Sequence changes in a minibinder designed against a Syntrophorhabdus polymer-forming cytoskeletal protein

The surface covered by the binder was a short stretch of β-strands and connecting loops in the N-terminal part of the target, a polymer-forming cytoskeletal protein from an unclassified Syntrophorhabdus. The sequence studied may be only one domain of that protein. The binder was a miniprotein of 63 residues. All structures and binding outcomes described here came from computation, and none was measured.

Target sequence: MAYVASNASSKDEKAGTVFAGDLEVQGTVKFKSSLMIEGVFSGEIISEGVLTVGPSAKVTATIRTKTLVSRGEINGDVYADEQVVLEETAVHNGNITSPGIVIERGSTFNGSCSMKRANAGNTGSF

Starting binder sequence: NVIVTRRMRIVSEAHGLEVDAPVRLTMPPAPGLSPEEDRARIARFVLARMGIKPSEAAVEVEN

This is the structural model for those sequences.
């Protein structure tokens, strides 16, 4: 078993995480502040923060987050506490529940919108 | 290059992140390593592709 212990060393925990384009992850990801996905993901994403989906990314998942900003392909339902933004290159197949939804020119959205506060799946603990 | 798929658990307090998932990537082969050495190598490659320093995460890699 490979084991690497880490210690909290910063009083500012805004460091972002980027899943590079050559990764394929199939399972559950939880994060607090920010995550950028540039590769392939399937499963479930649970967050208290901002999920960004890059222009080459393909995400097949149920997403529960505070804010989603998408430039890539998402297949699945999104429950956002504050906002979903589908940027110019985004393709979204599935339903979106969020109090704010922005669909920019050039994006593709196939599904239903409900502009309500979502019950995000954030548990709040790590 | 070979395709590597390993179930991993990654926990990073610094990044506020927890991953419990099979992770698949393409990486160079490394024949001659012990299983423990190979698991450590795989963890290092995956963390690099997440932008996470080894000191910032605890990683378990399953065989």
């Amino acid at each position: 078993m490979a084991y690497v212990a880490s210690n909290a060393s910063s009083k500012d925990e805004k460091a972002g995480t980027v899943f590079a384009g050559d990764l394929e992850v199939q399972g559950t990801v939880k994060f607090k502040s920010s995550l950028m996905i540039e590769g392939v993901f399937s499963g479930e994403i649970i967050s208290e923060g901002v999920l960004t989906v890059g222009p080459s990314a393909k995400v097949t998942a149920t997403i529960r987050t505070k804010t989603l900003v998408s430039r890539g392909e998402i297949n699945g339902d999104v429950y956002a506490d504050e906002q979903v933004v589908l940027e110019e290159t985004a393709v979204h197949n599935g339903n979106i529940t969020s109090p704010g939804i922005v669909i920019e020119r050039g994006s593709t959205f196939n599904g239903s919108c409900s502009m309500k506060r979502a019950n995000a799946g954030n548990t709040g603990s790590f | 290059n070979v395709i590597v798929t390993r179930r991993m658990r990654i926990v990073s307090e610094a990044h506020g992140l927890e991953v419990d998932a099979p992770v698949r990537l393409t990486m160079p082969p490394a024949p001659g390593l012990s299983p423990e050495e190979d698991r450590a190598r795989i963890a290092r490659f995956v963390l690099a592709r997440m932008g996470i320093k080894p000191s910032e995460a605890a990683v378990e890699v399953e065989n």

The covered surface ran roughly from target Ala15 to Ser33. In the starting model, the binder's second strand lay antiparallel to it, with binder Gly16, Glu18, Asp20, Pro22 and Arg24 making backbone hydrogen bonds to target Lys32, Lys30, Thr28, Gln26 and Glu24, respectively. Between them, binder Leu17, Val19, Ala21, Val23 and Leu25 rested against target Phe19, Val29, Gly27, Val25 and Leu23. Binder His15 hydrogen-bonded to target Thr17, and Arg49 and Met50 of the binder's helix met the target between Val18 and Leu23.

Each variant was made from the best design available at that point, termed the parent, and was compared with it. All changes refer to binder positions.

(1) D20G was predicted to weaken binding, and the parent was kept. Gly20, in the second strand, made the same backbone hydrogen bond to target Thr28 as Asp20 had. Elsewhere, binder Leu25 lost its packing against target Leu23, and binder Met50 lost its backbone hydrogen bond to target Val18. Glycine is flexible and a poor strand former, so it may have loosened the strand beyond the position changed.

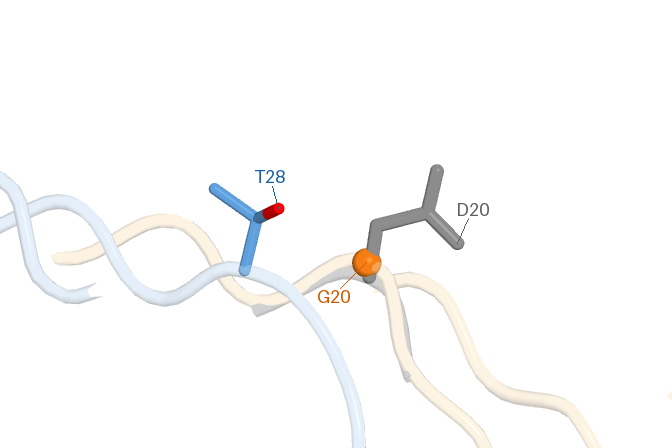
The D20G change beside target Thr28, with the old side chain in gray, the new one in orange and target residues in blue. Here and below, any dashes link polar atoms that lie close in one sampled model; the description keeps to bonds found in a majority of the models.

(2) The R39W variant came out behind in the prediction and was set aside. Neither arginine nor tryptophan at this helix position held a lasting contact with the target, although binder Arg49, further along the helix, no longer packed against target Asp22. Exchanging a charged side chain for a bulky aromatic one may have disturbed the helix, but any such effect was indirect.

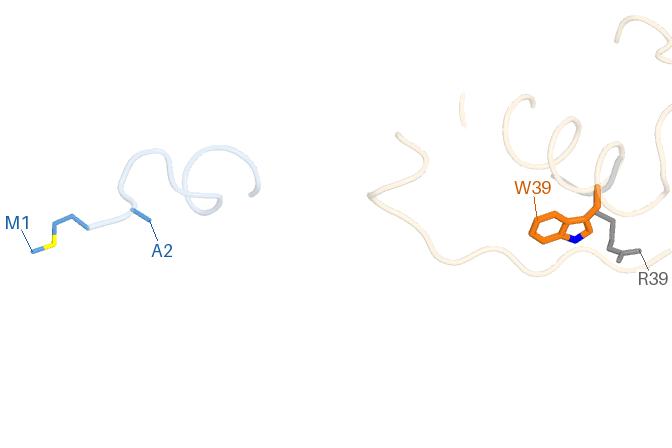
The R39W change, shown with target Met1 and Ala2.

(3) With A57N, the modelled interface deteriorated sharply, and the change was discarded. Position 57 lay in a binder loop and had no persistent contact with the target as either alanine or asparagine. The contacts therefore did not explain the result.

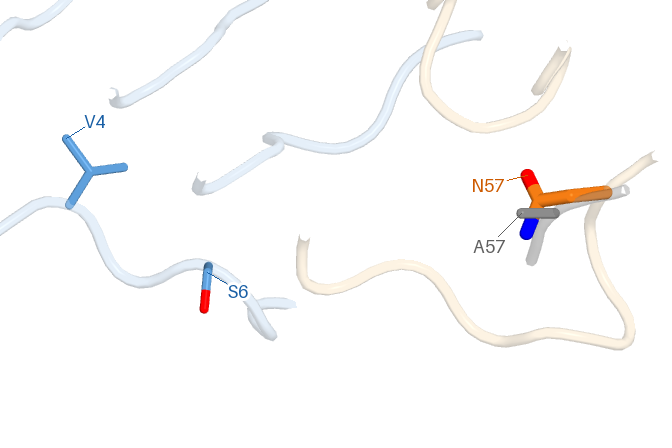
The A57N change, shown with target Val4 and Ser6.

(4) T26P was predicted to strengthen binding greatly, and this variant became the parent. Thr26, at the end of the second strand, had made no stable contact, whereas Pro26 packed against target Asp22. The proline ring restricts the backbone, so it plausibly fixed the end of the strand while also supplying a compact surface for packing. The gain came despite the loss of the backbone hydrogen bond between binder Met50 and target Val18.

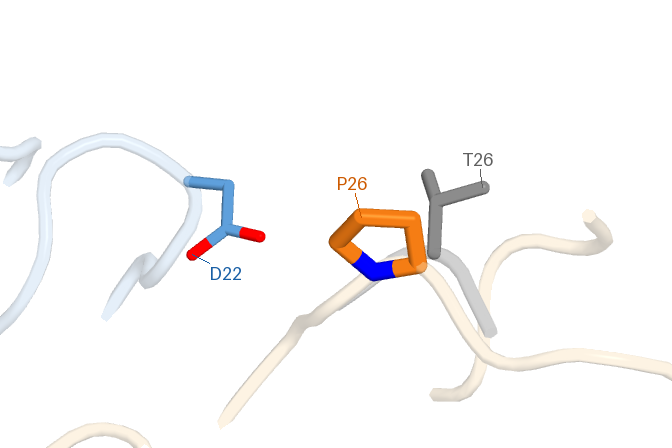
The T26P change beside target Asp22.

(5) R49W was predicted to be strongly deleterious and was not retained. In the parent, Arg49 made a backbone hydrogen bond to target Ala20, packed against Ala20, Asp22 and Leu23, and formed a salt bridge with Asp22. With tryptophan there, the binder could not be placed on the target with confidence. Arginine offers a long, flexible stem for packing and a positive tip for pairing with a carboxylate. The rigid, uncharged indole cannot form that salt bridge and probably fitted the site poorly as well.

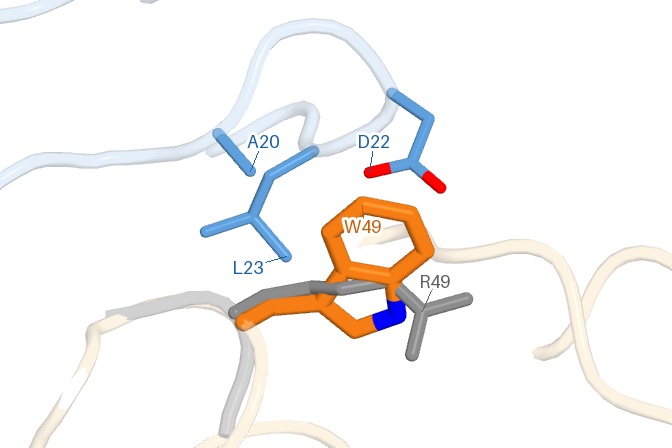
The R49W change with target Ala20, Asp22 and Leu23, the variant being superposed on the parent's pose.

(6) The variant combining N1S and G51S came out ahead in the prediction, and both changes were carried forward. The N-terminal residue had no sustained contact with the target before or after, and Ser51, in the loop following the helix, only grazed target Val18, as Gly51 had done. The neighbouring binder Met50, however, regained its backbone hydrogen bond to Val18. Serine at position 51 may have steadied the end of the helix, but the two changes were not tested separately, so neither could be credited alone.

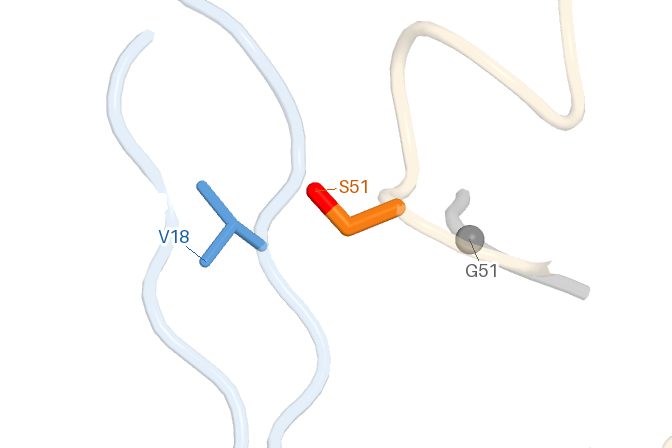
The G51S change beside target Val18.

(7) When G16V and P26Y were introduced together, the modelled interface deteriorated markedly, and neither was kept. Val16, at the start of the second strand, packed against target Lys32 but lacked the backbone hydrogen bond that Gly16 had made to it. At the other end, Tyr26 only brushed target Asp22, against which proline had packed. Binder Ile52 gained contact with target Thr17, while binder His15 lost contact with target Ala15. Both ends of the strand thus appeared less well seated, although the cost could not be divided between the changes.

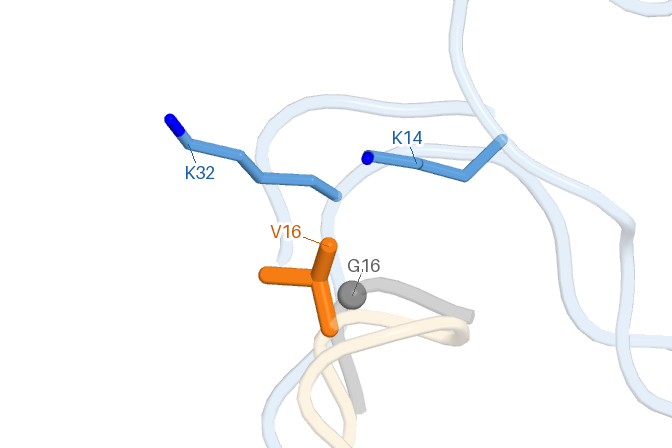
The G16V change, shown with target Lys14 and Lys32.

(8) L17Y was predicted to weaken binding severely, and the parent stood. In that parent, Leu17 of the second strand lay in only light contact with target Thr17, Val29, Lys30 and Phe31. The tyrosine variant yielded no reliable bound arrangement. A larger ring bearing a hydroxyl group may have been hard to accommodate in these partly hydrophobic surroundings. Light contact evidently did not mean that the position was free to vary.

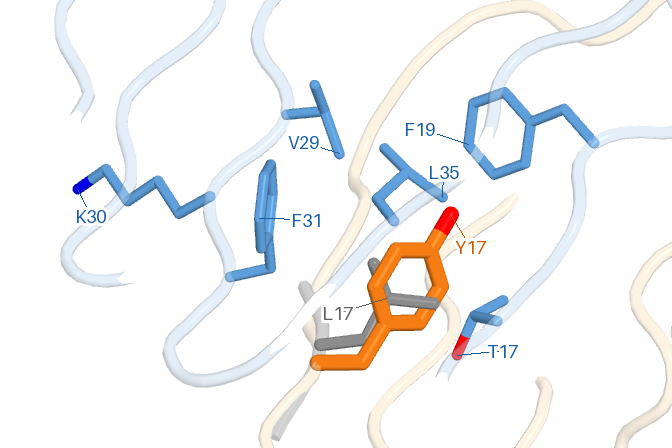
The L17Y change among target Thr17, Phe19, Val29, Lys30, Phe31 and Leu35.

(9) G16Y was predicted to be deleterious and was rejected. Tyr16 preserved the backbone hydrogen bond to target Lys32 and added packing against that residue. As in the variant containing Val16, binder Ile52 gained contact with target Thr17 and binder His15 lost contact with target Ala15. The recurrence suggested that a bulky side chain at position 16 displaced the adjoining loop, at a cost that the extra packing did not repay.

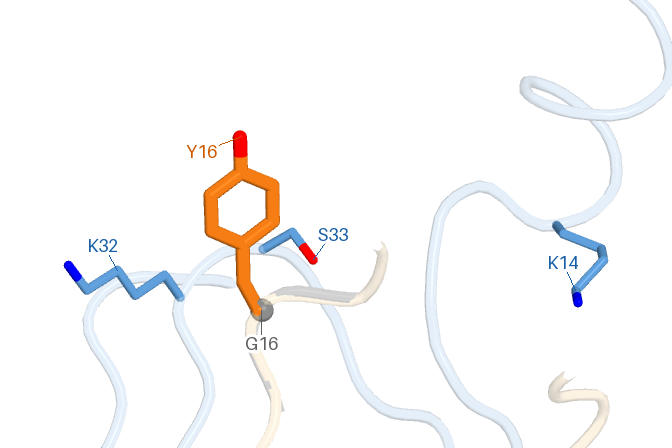
The G16Y change, shown with target Lys14, Lys32 and Ser33.

(10) The P26K variant fell behind the parent in the prediction, so proline was retained. The packing of Pro26 against target Asp22 disappeared, and Lys26 formed no lasting contact in its place, despite carrying the opposite charge to the aspartate. Of the four residues examined here, only proline packed firmly against Asp22, which suggested that shape and backbone restraint mattered more than charge.

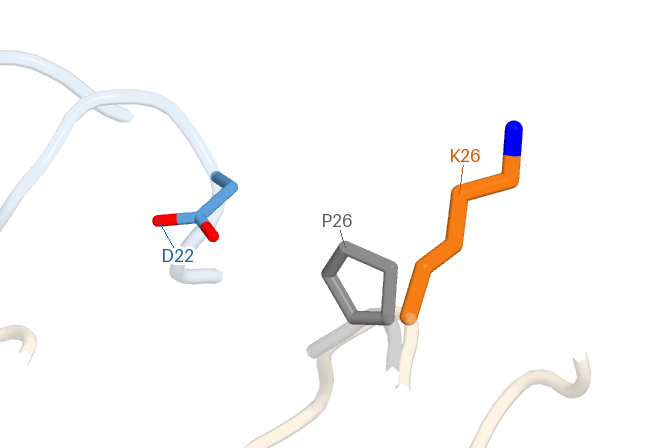
The P26K change beside target Asp22.

(11) V19I was predicted to weaken binding substantially and was not adopted. Val19, in the second strand, packed against target Val29, and Ile19 kept this contact while also reaching target Phe19. Isoleucine shares the β-branching and hydrophobicity of valine and is larger by only one methylene group. The added contact may therefore have reflected crowding in a space that valine already filled.

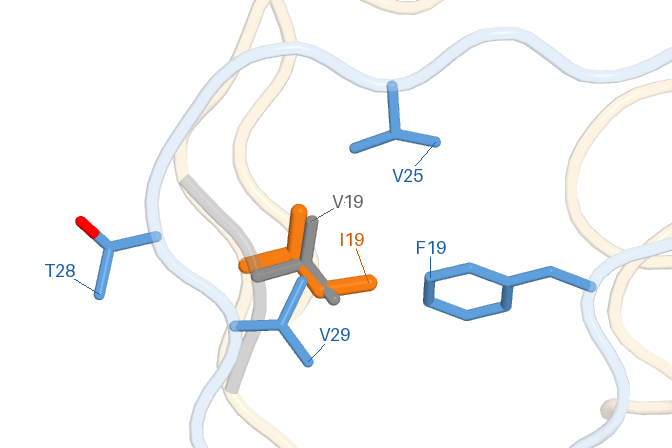
The V19I change among target Phe19, Val25, Thr28 and Val29.

(12) The pairing of V23R with L25H came out far behind in the prediction and was dropped. Val23 and Leu25 had packed against target Val25 and Leu23, respectively, whereas neither new residue held a contact. Binder Pro22 and Arg24 also lost their backbone hydrogen bonds to target Gln26 and Glu24, and Arg24 no longer packed against Glu24. Instead, binder Val2 made backbone hydrogen bonds to target Asp22 and Glu24, and binder Ile3 packed against Glu24. Placing charged and polar groups opposite aliphatic ones probably undid this part of the strand pairing, though the share of each change was unresolved.

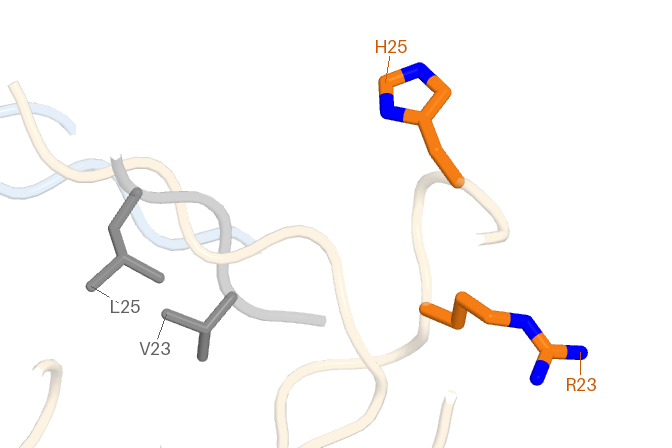
The V23R and L25H changes, with the parent superposed on the variant's pose and no target residue near enough to be drawn.

(13) D20E was predicted to be neutral, and the parent was left as it was. Glu20 maintained the backbone hydrogen bond to target Thr28, and binder Pro22 gained some packing against target Gln26. Together with D20G, this suggested that the position tolerated acidic side chains of either length but suffered from the flexibility of glycine.

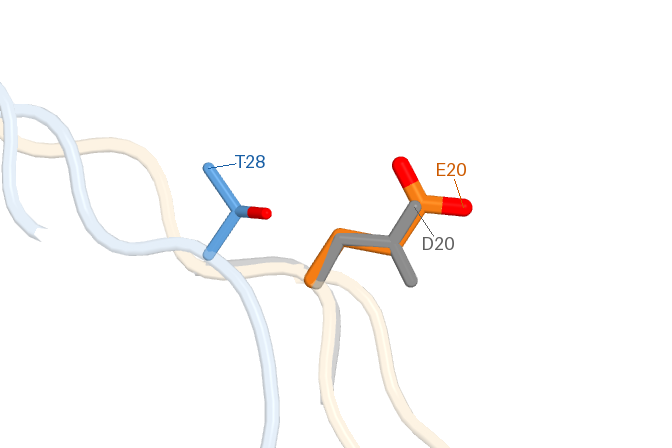
The D20E change beside target Thr28.

(14) With P22I, the modelled interface improved, and the variant became the parent. Ile22 made a backbone hydrogen bond to target Gln26, as Pro22 had, so the contacts alone did not account for the gain. Proline lacks an amide hydrogen and fits poorly within a paired strand, whereas β-branched isoleucine favors an extended backbone. A more regular strand was thus a plausible explanation.

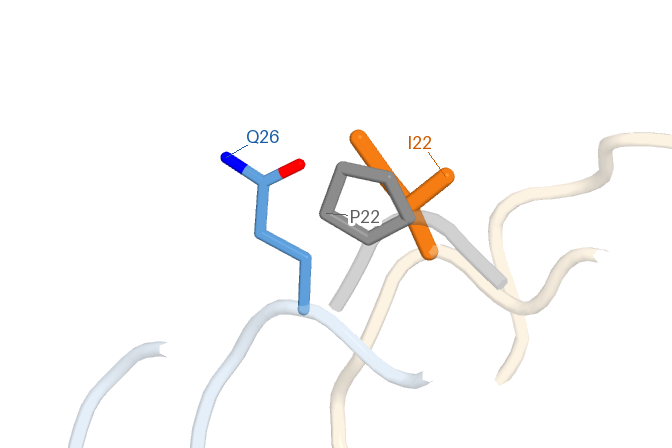
The P22I change beside target Gln26.

(15) E18Q and V61I together left predicted binding essentially unchanged, and neither was carried forward. Gln18 kept the backbone hydrogen bond that Glu18 had made to target Lys30, while position 61, in the third strand, had no regular contact with the target as either residue. Unless the two changes offset each other, the negative charge at position 18 contributed little, even opposite a lysine.

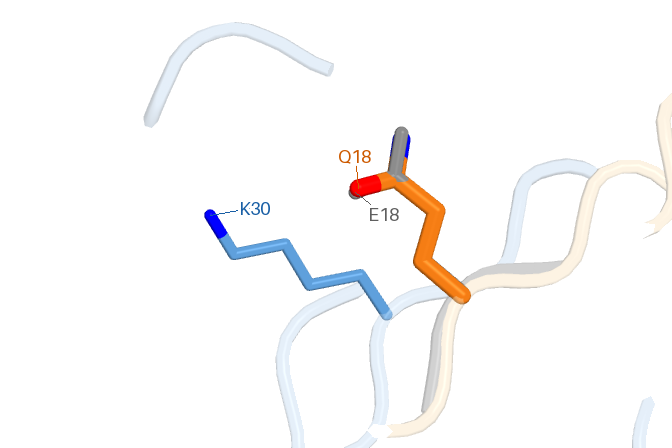
The E18Q change beside target Lys30.

(16) The E60D variant came out level with the parent in the prediction and was not taken up. Neither Glu60 nor Asp60, in the third strand, engaged the target consistently. Shortening the side chain while preserving its charge appeared to matter little there.

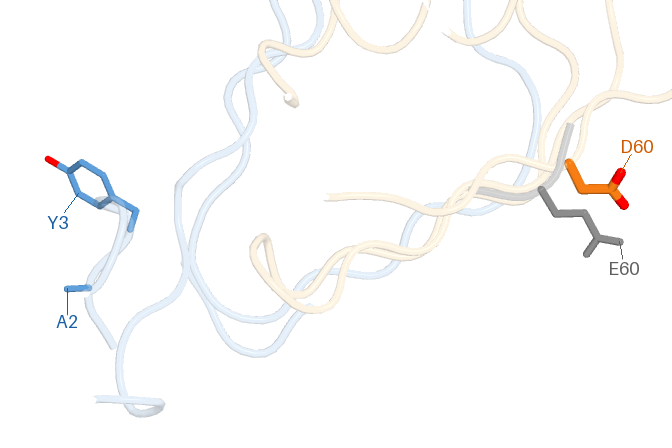
The E60D change, shown with target Ala2 and Tyr3.

The best design overall was variant 14, which carried N1S, P22I, T26P and G51S. It came out far ahead of the starting design in the prediction, and its interface was modelled with confidence.

Final binder sequence: SVIVTRRMRIVSEAHGLEVDAIVRLPMPPAPGLSPEEDRARIARFVLARMSIKPSEAAVEVEN

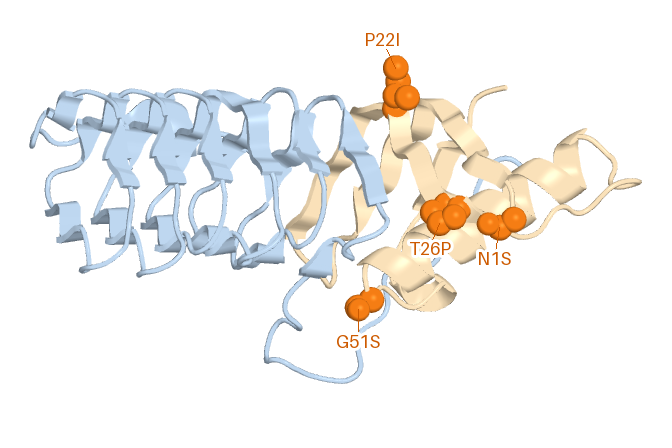
The whole final complex, with the target in pale blue, the binder in pale orange and the side chains that differ from the start as orange spheres.

Taken together, the predictions favored a binder strand paired with target Glu24 to Lys32 through the backbones of binder positions 16, 18, 20, 22 and 24, with Arg24 also forming a salt bridge to target Glu24 in the final model. Along this strand they favored glycine at 16, aspartate or glutamate at 20, strand-forming isoleucine at 22 and proline at 26, against target Asp22. The intervening positions were best left aliphatic and modest in size, with leucine at 17 and 25 and valine at 19 and 23. Outside the strand, the favored arrangement kept binder His15 against target Ala15 and Thr17, binder Arg49 paired with target Asp22, and binder Met50 against target Phe19 and Leu23.

The predictions disfavored bulk at binder position 16, larger side chains at 17 and 19, glycine at 20, polar replacement of 23 and 25 together, and loss of Pro26 or Arg49. They also disfavored tryptophan at 39 and asparagine at 57, although neither position made a lasting contact with the target.